Fitting a nanobody to a VapC toxin

How do you grip a surface where greasy side chains lie among polar groups and charges of both signs? That is the problem at this largely helical site on a VapC family toxin, from a bacterial type II toxin-antitoxin system.

Here is the target: MMIADTSALMAVLMDEPEGSSLHNAMVRDGTVLVSTGTAVELMIVALGKDDAVYQSAVQLLGKSFIRLTPLDETQMRAAVKAYQRFGKGRHPASLNFGDTFAYALATTRRLPLLFKGDDFVQTDIVPVV

And here is our starting nanobody: QVQLVESGGGLVQAGDSLTLSCAASGRTYIIKQMGWFRQHPGKEREFVASISRKSGSTYYADSVKGRFTISRDDVKNMVYLQMNSLKPEDTAVYYCAADLVLLSEGLADDVDYWGQGTQVTVSS

Predicted structure:
Amino acid sequence: MMIADTSALMAVLMDEPEGSSLHNAMVRDGTVLVSTGTAVELMIVALGKDDAVYQSAVQLLGKSFIRLTPLDETQMRAAVKAYQRFGKGRHPASLNFGDTFAYALATTRRLPLLFKGDDFVQTDIVPVV
Amino acid sequence: QVQLVESGGGLVQAGDSLTLSCAASGRTYIIKQMGWFRQHPGKEREFVASISRKSGSTYYADSVKGRFTISRDDVKNMVYLQMNSLKPEDTAVYYCAADLVLLSEGLADDVDYWGQGTQVTVSS
């Protein structure tokens, strides 16, 4: 089981060079948790692209290996603590608003996080790759 | 809405070649990948090959690597499967598939659009 961040999901949707390997990692694992906060961010970013990207985002979140996980009060509090510790303007990791949902879910569930780029490298997150 | 129509199936001898074709129509601009699955008698559909619409990247099941080649014609919205060195084990119903995300092993239940299928029979 793993958690997926918006950066990994967008890489798949935009057919970025990393997209195929990130998608294959999720499929091989078979159970990928996505915070509903991450899902909102993903869908809003996809709306900003075009109709094809938006339709792809809808289908991706409905795939059999994706498990949408509710952003509840526990996750909300963990997201705020993540920002206090690693947030933009507070720490070199520079987590933004959307990053906090993926971080909170990964740390509270003690699962590795699938992401692209440097967003979580300077945190205590356990990366999938 | 997307419709997929396969053609090119038939009866051939072991070692022969066949080319399958798939025509896509409708809202084809939403398709990110097209490809082929196959279903052996009494088995689930299994991944054969796919091609990305944007990048042209190709992916193959291990059982067909080096023998099968997937290609596309974006102007005609066509996808082709060139099947060389056919074996009796390749006998199956071959389905064209299209997906808004990705086609991969183990994802038959996640495929967005299917064709009706075309029979390929390889005699020994």

However plausible they look, the structures and binding effects that follow are computed, not measured. Numbering runs sequentially along each chain, with no antibody scheme. Each round alters the best design so far, which we call the template.

Round one makes G106S in the nanobody's third binding loop, CDR3, and the variant is predicted to bind about as well as the template. Gly106 has no steady partner, and serine only grazes the target's His23. Next door, the binder's Leu107 loses its packing against target Val27. We keep the template.

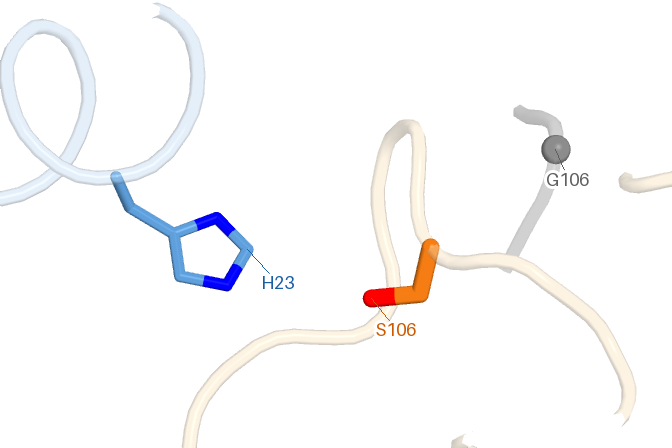
G106S beside target His23, with the old residue in gray, the new in orange and the target's residues in blue. Here and below, any dashes link polar atoms that lie close in one sampled model; the text follows the consensus of the predictions, so the two can differ.

Round two combines S52T, D99G and L107F, and predicted engagement fades sharply. In the template, Ser52 hydrogen-bonds to target Asp15, Asp99 forms a salt bridge with target Lys63, and Leu107 rests on target Val27 and Phe65. The variant cannot be placed reliably. Glycine cannot keep that salt bridge, but we cannot single out one change.

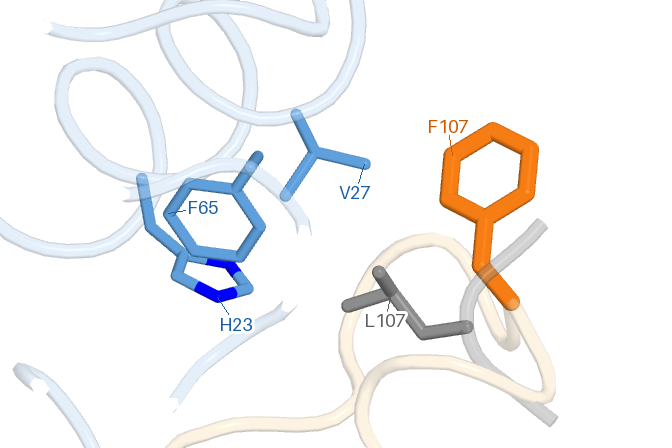
L107F with target His23, Val27 and Phe65.

In round three, after K54I, L100H and D110N, computed affinity is greatly reduced. The template's Lys54 hydrogen-bonds to the backbone of target Met14, and its Leu100 lies against target Gln55 and Gln59. Its Asp110 hydrogen-bonds with target Lys63 and Ser64. No dependable arrangement emerges for the variant, and any of these changes could be responsible.

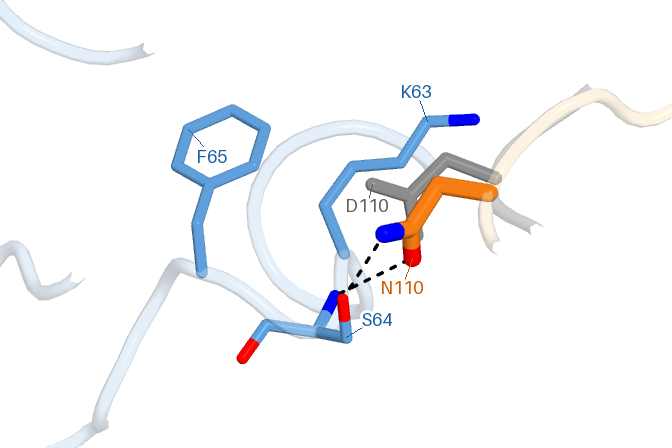
D110N with target Lys63, Ser64 and Phe65.

Round four builds L107V from the template, and it is the stronger predicted binder. Leucine reaches the target's Val27 and Phe65, while valine, one carbon smaller, keeps only Val27. The contacts do not explain the gain. This variant becomes the template.

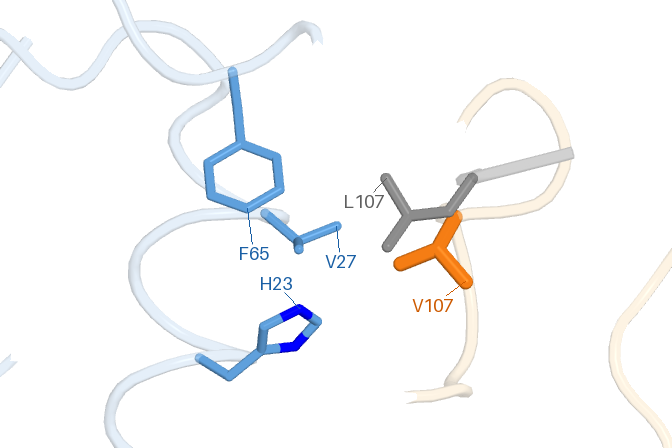
L107V with target His23, Val27 and Phe65.

With K32V in round five, modelled engagement falls steeply. This CDR1 lysine donates a hydrogen bond to the backbone of target Leu13 and pairs with target Asp15. Valine can do neither, which may be why the variant finds no convincing fit.

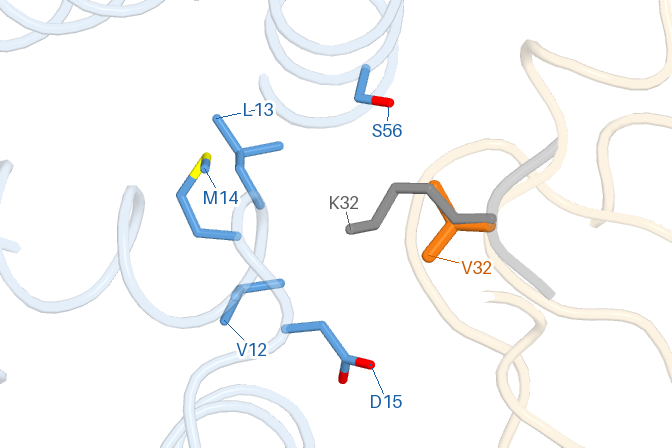
K32V with target Val12, Leu13, Met14, Asp15 and Ser56.

Round six tries G106L, and expected affinity is much lower. The binder's Gly106 only brushes target Val27, and with leucine the complex is too uncertain to read. Perhaps this part of the loop cannot accommodate a bulky side chain.

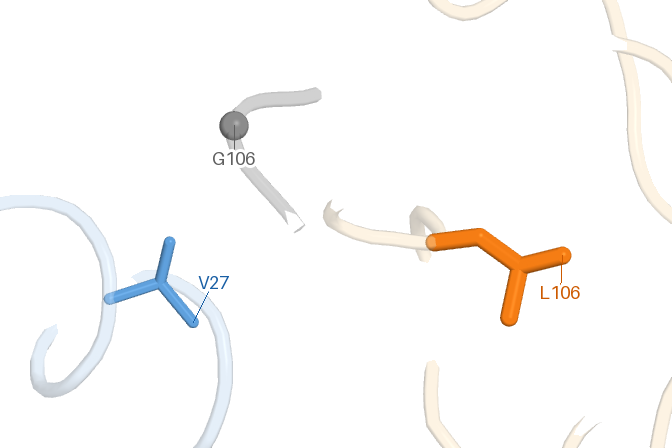
G106L laid onto the template's pose, near target Val27.

Round seven introduces L102R, and this variant is predicted to bind more strongly than the template. Leucine at this CDR3 position touches just the target's His23. Arginine keeps that contact, extends along target Val12, Gly19 and Ser20, and forms a salt bridge with Asp15. The binder's Ser55 also gains a hydrogen bond to that aspartate. A long side chain with a positive tip seems to suit this spot, offering both packing and charge pairing. We carry Arg102 forward alongside Val107.

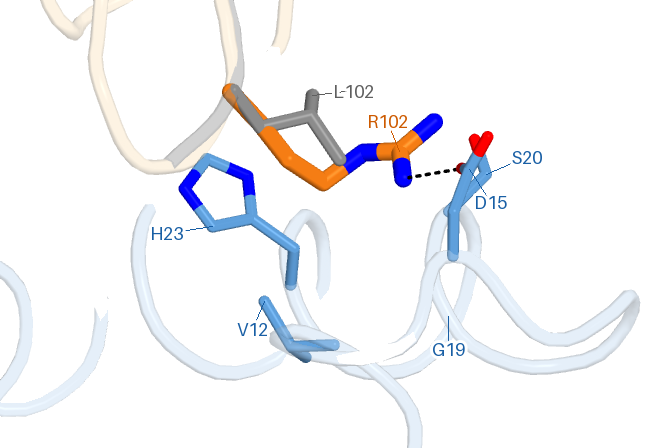
L102R with target Val12, Asp15, Gly19, Ser20 and His23.

Round eight revisits G106S, and engagement is expected to weaken. Glycine's light touch on target Val27 goes, and serine finds no lasting partner. The binder's Val107 also leaves Val27. Its Ser55 and Arg102 both let go of target Asp15, although the arginine gains a hydrogen bond to target Ser20. So a change that was neutral earlier now carries a cost, possibly by shifting the loop.

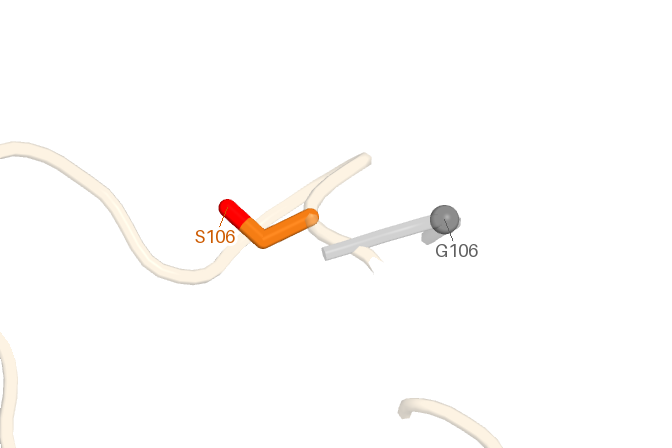
G106S, with the template laid onto the variant's pose and no target residue close enough to draw.

After I30V, S52R and G106S in round nine, predicted affinity is reduced. Valine lies against target Gln55 as isoleucine did, and position 106 still skims target Val27. Arg52 replaces a hydrogen bond to target Asp15 with a salt bridge, while the binder's Ser55 loses its bond there and its Val101 gains contact with target Ser56. G106S alone already hurts this template, so we cannot say whether the arginine helps or harms.

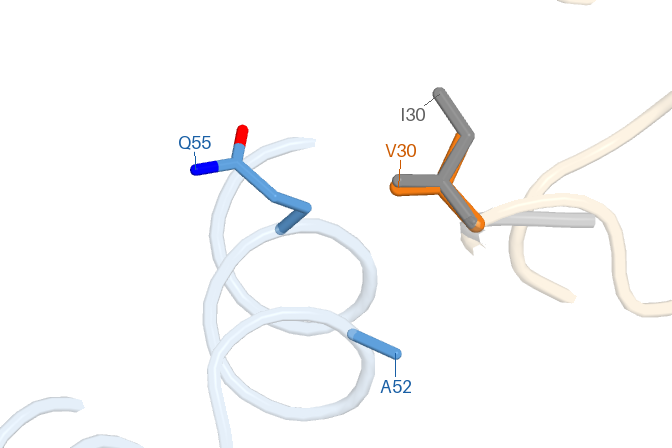
I30V with target Ala52 and Gln55.

Round ten makes R102G, giving the weaker binder in the prediction. The arginine's broad packing and its salt bridge to target Asp15 disappear, leaving a faint contact with target His23. The binder's Lys32 picks up a salt bridge to Asp15, apparently without making up the loss. This supports the idea that the arginine side chain itself matters.

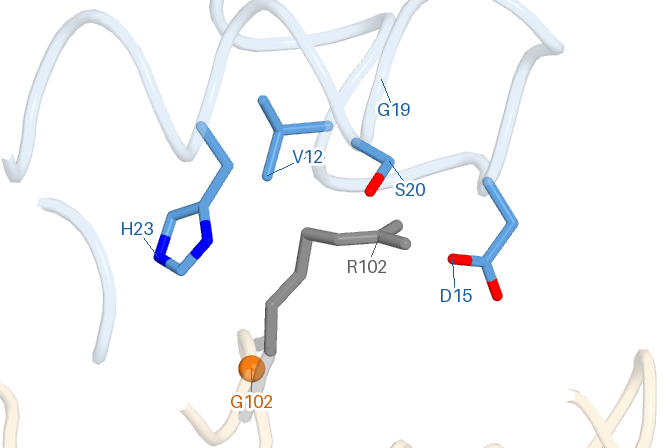
R102G with target Val12, Asp15, Gly19, Ser20 and His23.

Round eleven takes I30V alone, and computed engagement stays roughly steady. Both branched side chains sit against target Gln55, so isoleucine's extra carbon seems dispensable, and this change is an unlikely cause of the loss in round nine. The template keeps Ile30.

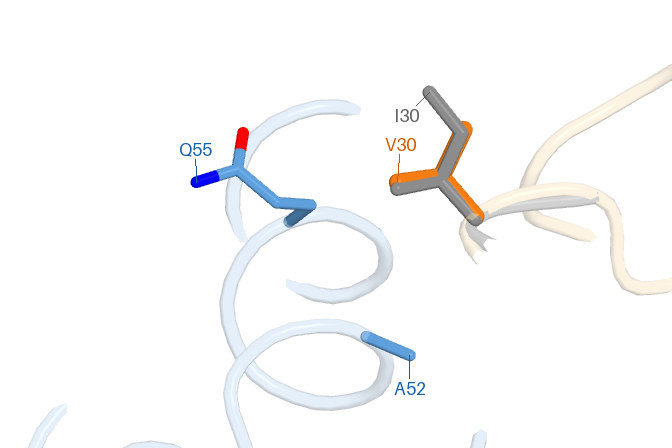
I30V beside target Ala52 and Gln55.

In round twelve, after K32D, S55T and D110N, modelled affinity is far lower. The original residues hydrogen-bond to the target at the Leu13 backbone, at Asp15, and at Lys63 and Ser64, respectively. The variant has no trustworthy placement. Aspartate at position 32 might repel target Asp15, and D110N has now appeared in two heavy losses, but neither change is tested alone.

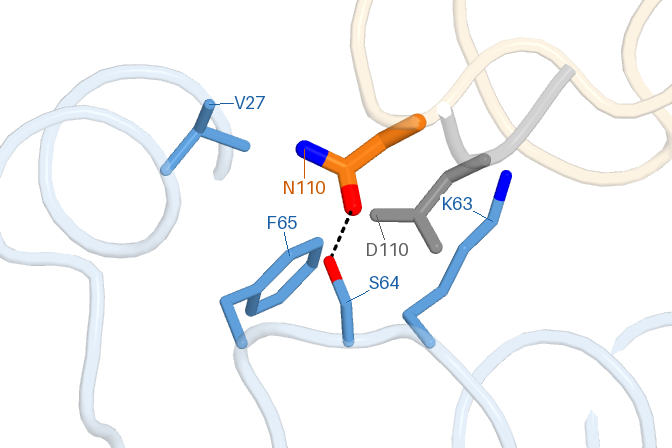
D110N with target Val27, Lys63, Ser64 and Phe65.

Round thirteen builds S104L, a variant predicted to bind much more weakly. The binder's Ser104 sits at the fringe of target His23 and Asn24. Leucine settles against His23, while the binder's Ser55 loses its hydrogen bond to target Asp15. These modest differences do not account for so large a drop.

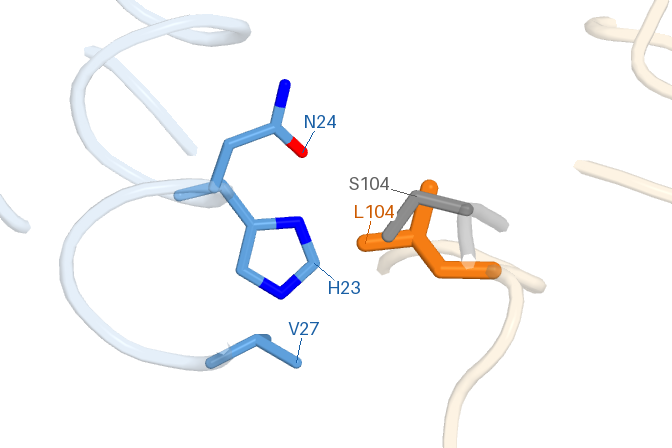
S104L with target His23, Asn24 and Val27.

Round fourteen combines E105G, G106S and V107L, and predicted engagement intensifies. Where Glu105 grazes target Val27, glycine lightly meets target His23, Asn24 and Val27. Position 106 moves its slight contact from Val27 to His23, and the restored Leu107 rests on Val27 as valine did. The contacts reveal little. Glycine may let the loop relax around Ser106, or shedding a charge may help, but the credit belongs to the set. All three enter the template.

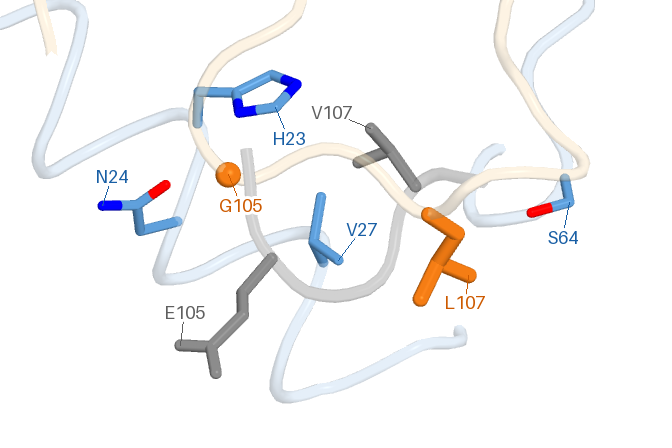
V107L and E105G with target His23, Asn24, Val27 and Ser64.

After S52H, R102G and S104P in round fifteen, expected affinity drops a long way. In the template, Ser52 and Arg102 both hold target Asp15, the arginine also engages target Ser20 and His23, and Ser104 brushes target His23 and Asn24. The variant yields no reliable complex. Removing the arginine was costly before, and a bulky histidine or rigid proline may add to that.

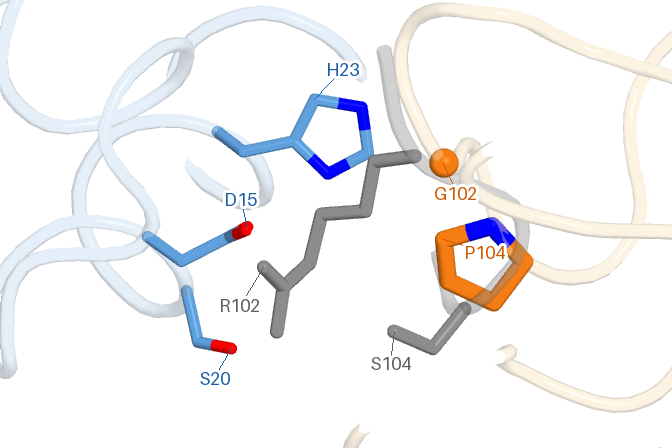
R102G and S104P with target Asp15, Ser20 and His23.

The best design overall is the one from round fourteen, predicted to bind far better than the start, with a confidently modelled interface. It carries L102R, E105G and G106S, with position 107 back at leucine.

Its sequence is: QVQLVESGGGLVQAGDSLTLSCAASGRTYIIKQMGWFRQHPGKEREFVASISRKSGSTYYADSVKGRFTISRDDVKNMVYLQMNSLKPEDTAVYYCAADLVRLSGSLADDVDYWGQGTQVTVSS

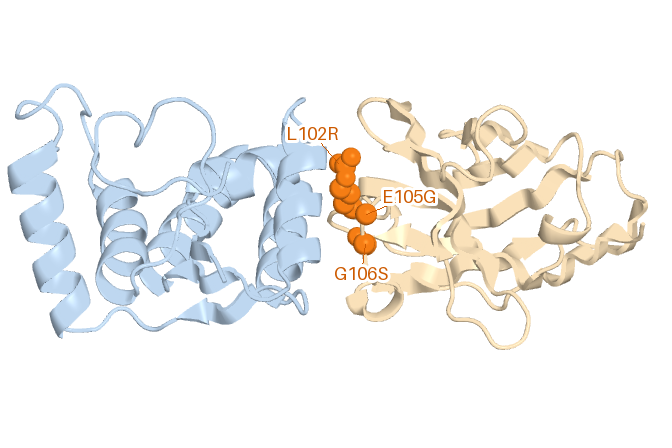
The whole final complex, with the target pale blue, the binder pale orange and side chains that differ from the start as orange spheres.

So what does this target want? The predictions favor long, positive side chains near its Asp15: binder Arg102 to pair with that acid and lie along target Ser20 and His23, and binder Lys32 to bond to the backbone of target Val12 and Leu13. Single changes support both. The small hydroxyls of binder Ser52 and Ser55 complete the group around Asp15.

The other preferences rest mainly on modelled contacts. Target Lys63 takes the binder's acidic Asp99 and Asp112, target Ser64 takes Asp110, and target Asp51 takes Arg27 and Tyr29. Aliphatic residues at binder positions 30, 100, 101 and 107 cover target Gln55, Gln59, Leu60 and Val27, with some latitude in size at 30 and 107.

On the binder, the predictions argue against giving up Lys32 or Arg102, and against putting leucine at 104 or 106. They favor small residues from 104 to 106, judged together, because the same serine fares differently as its neighbors change.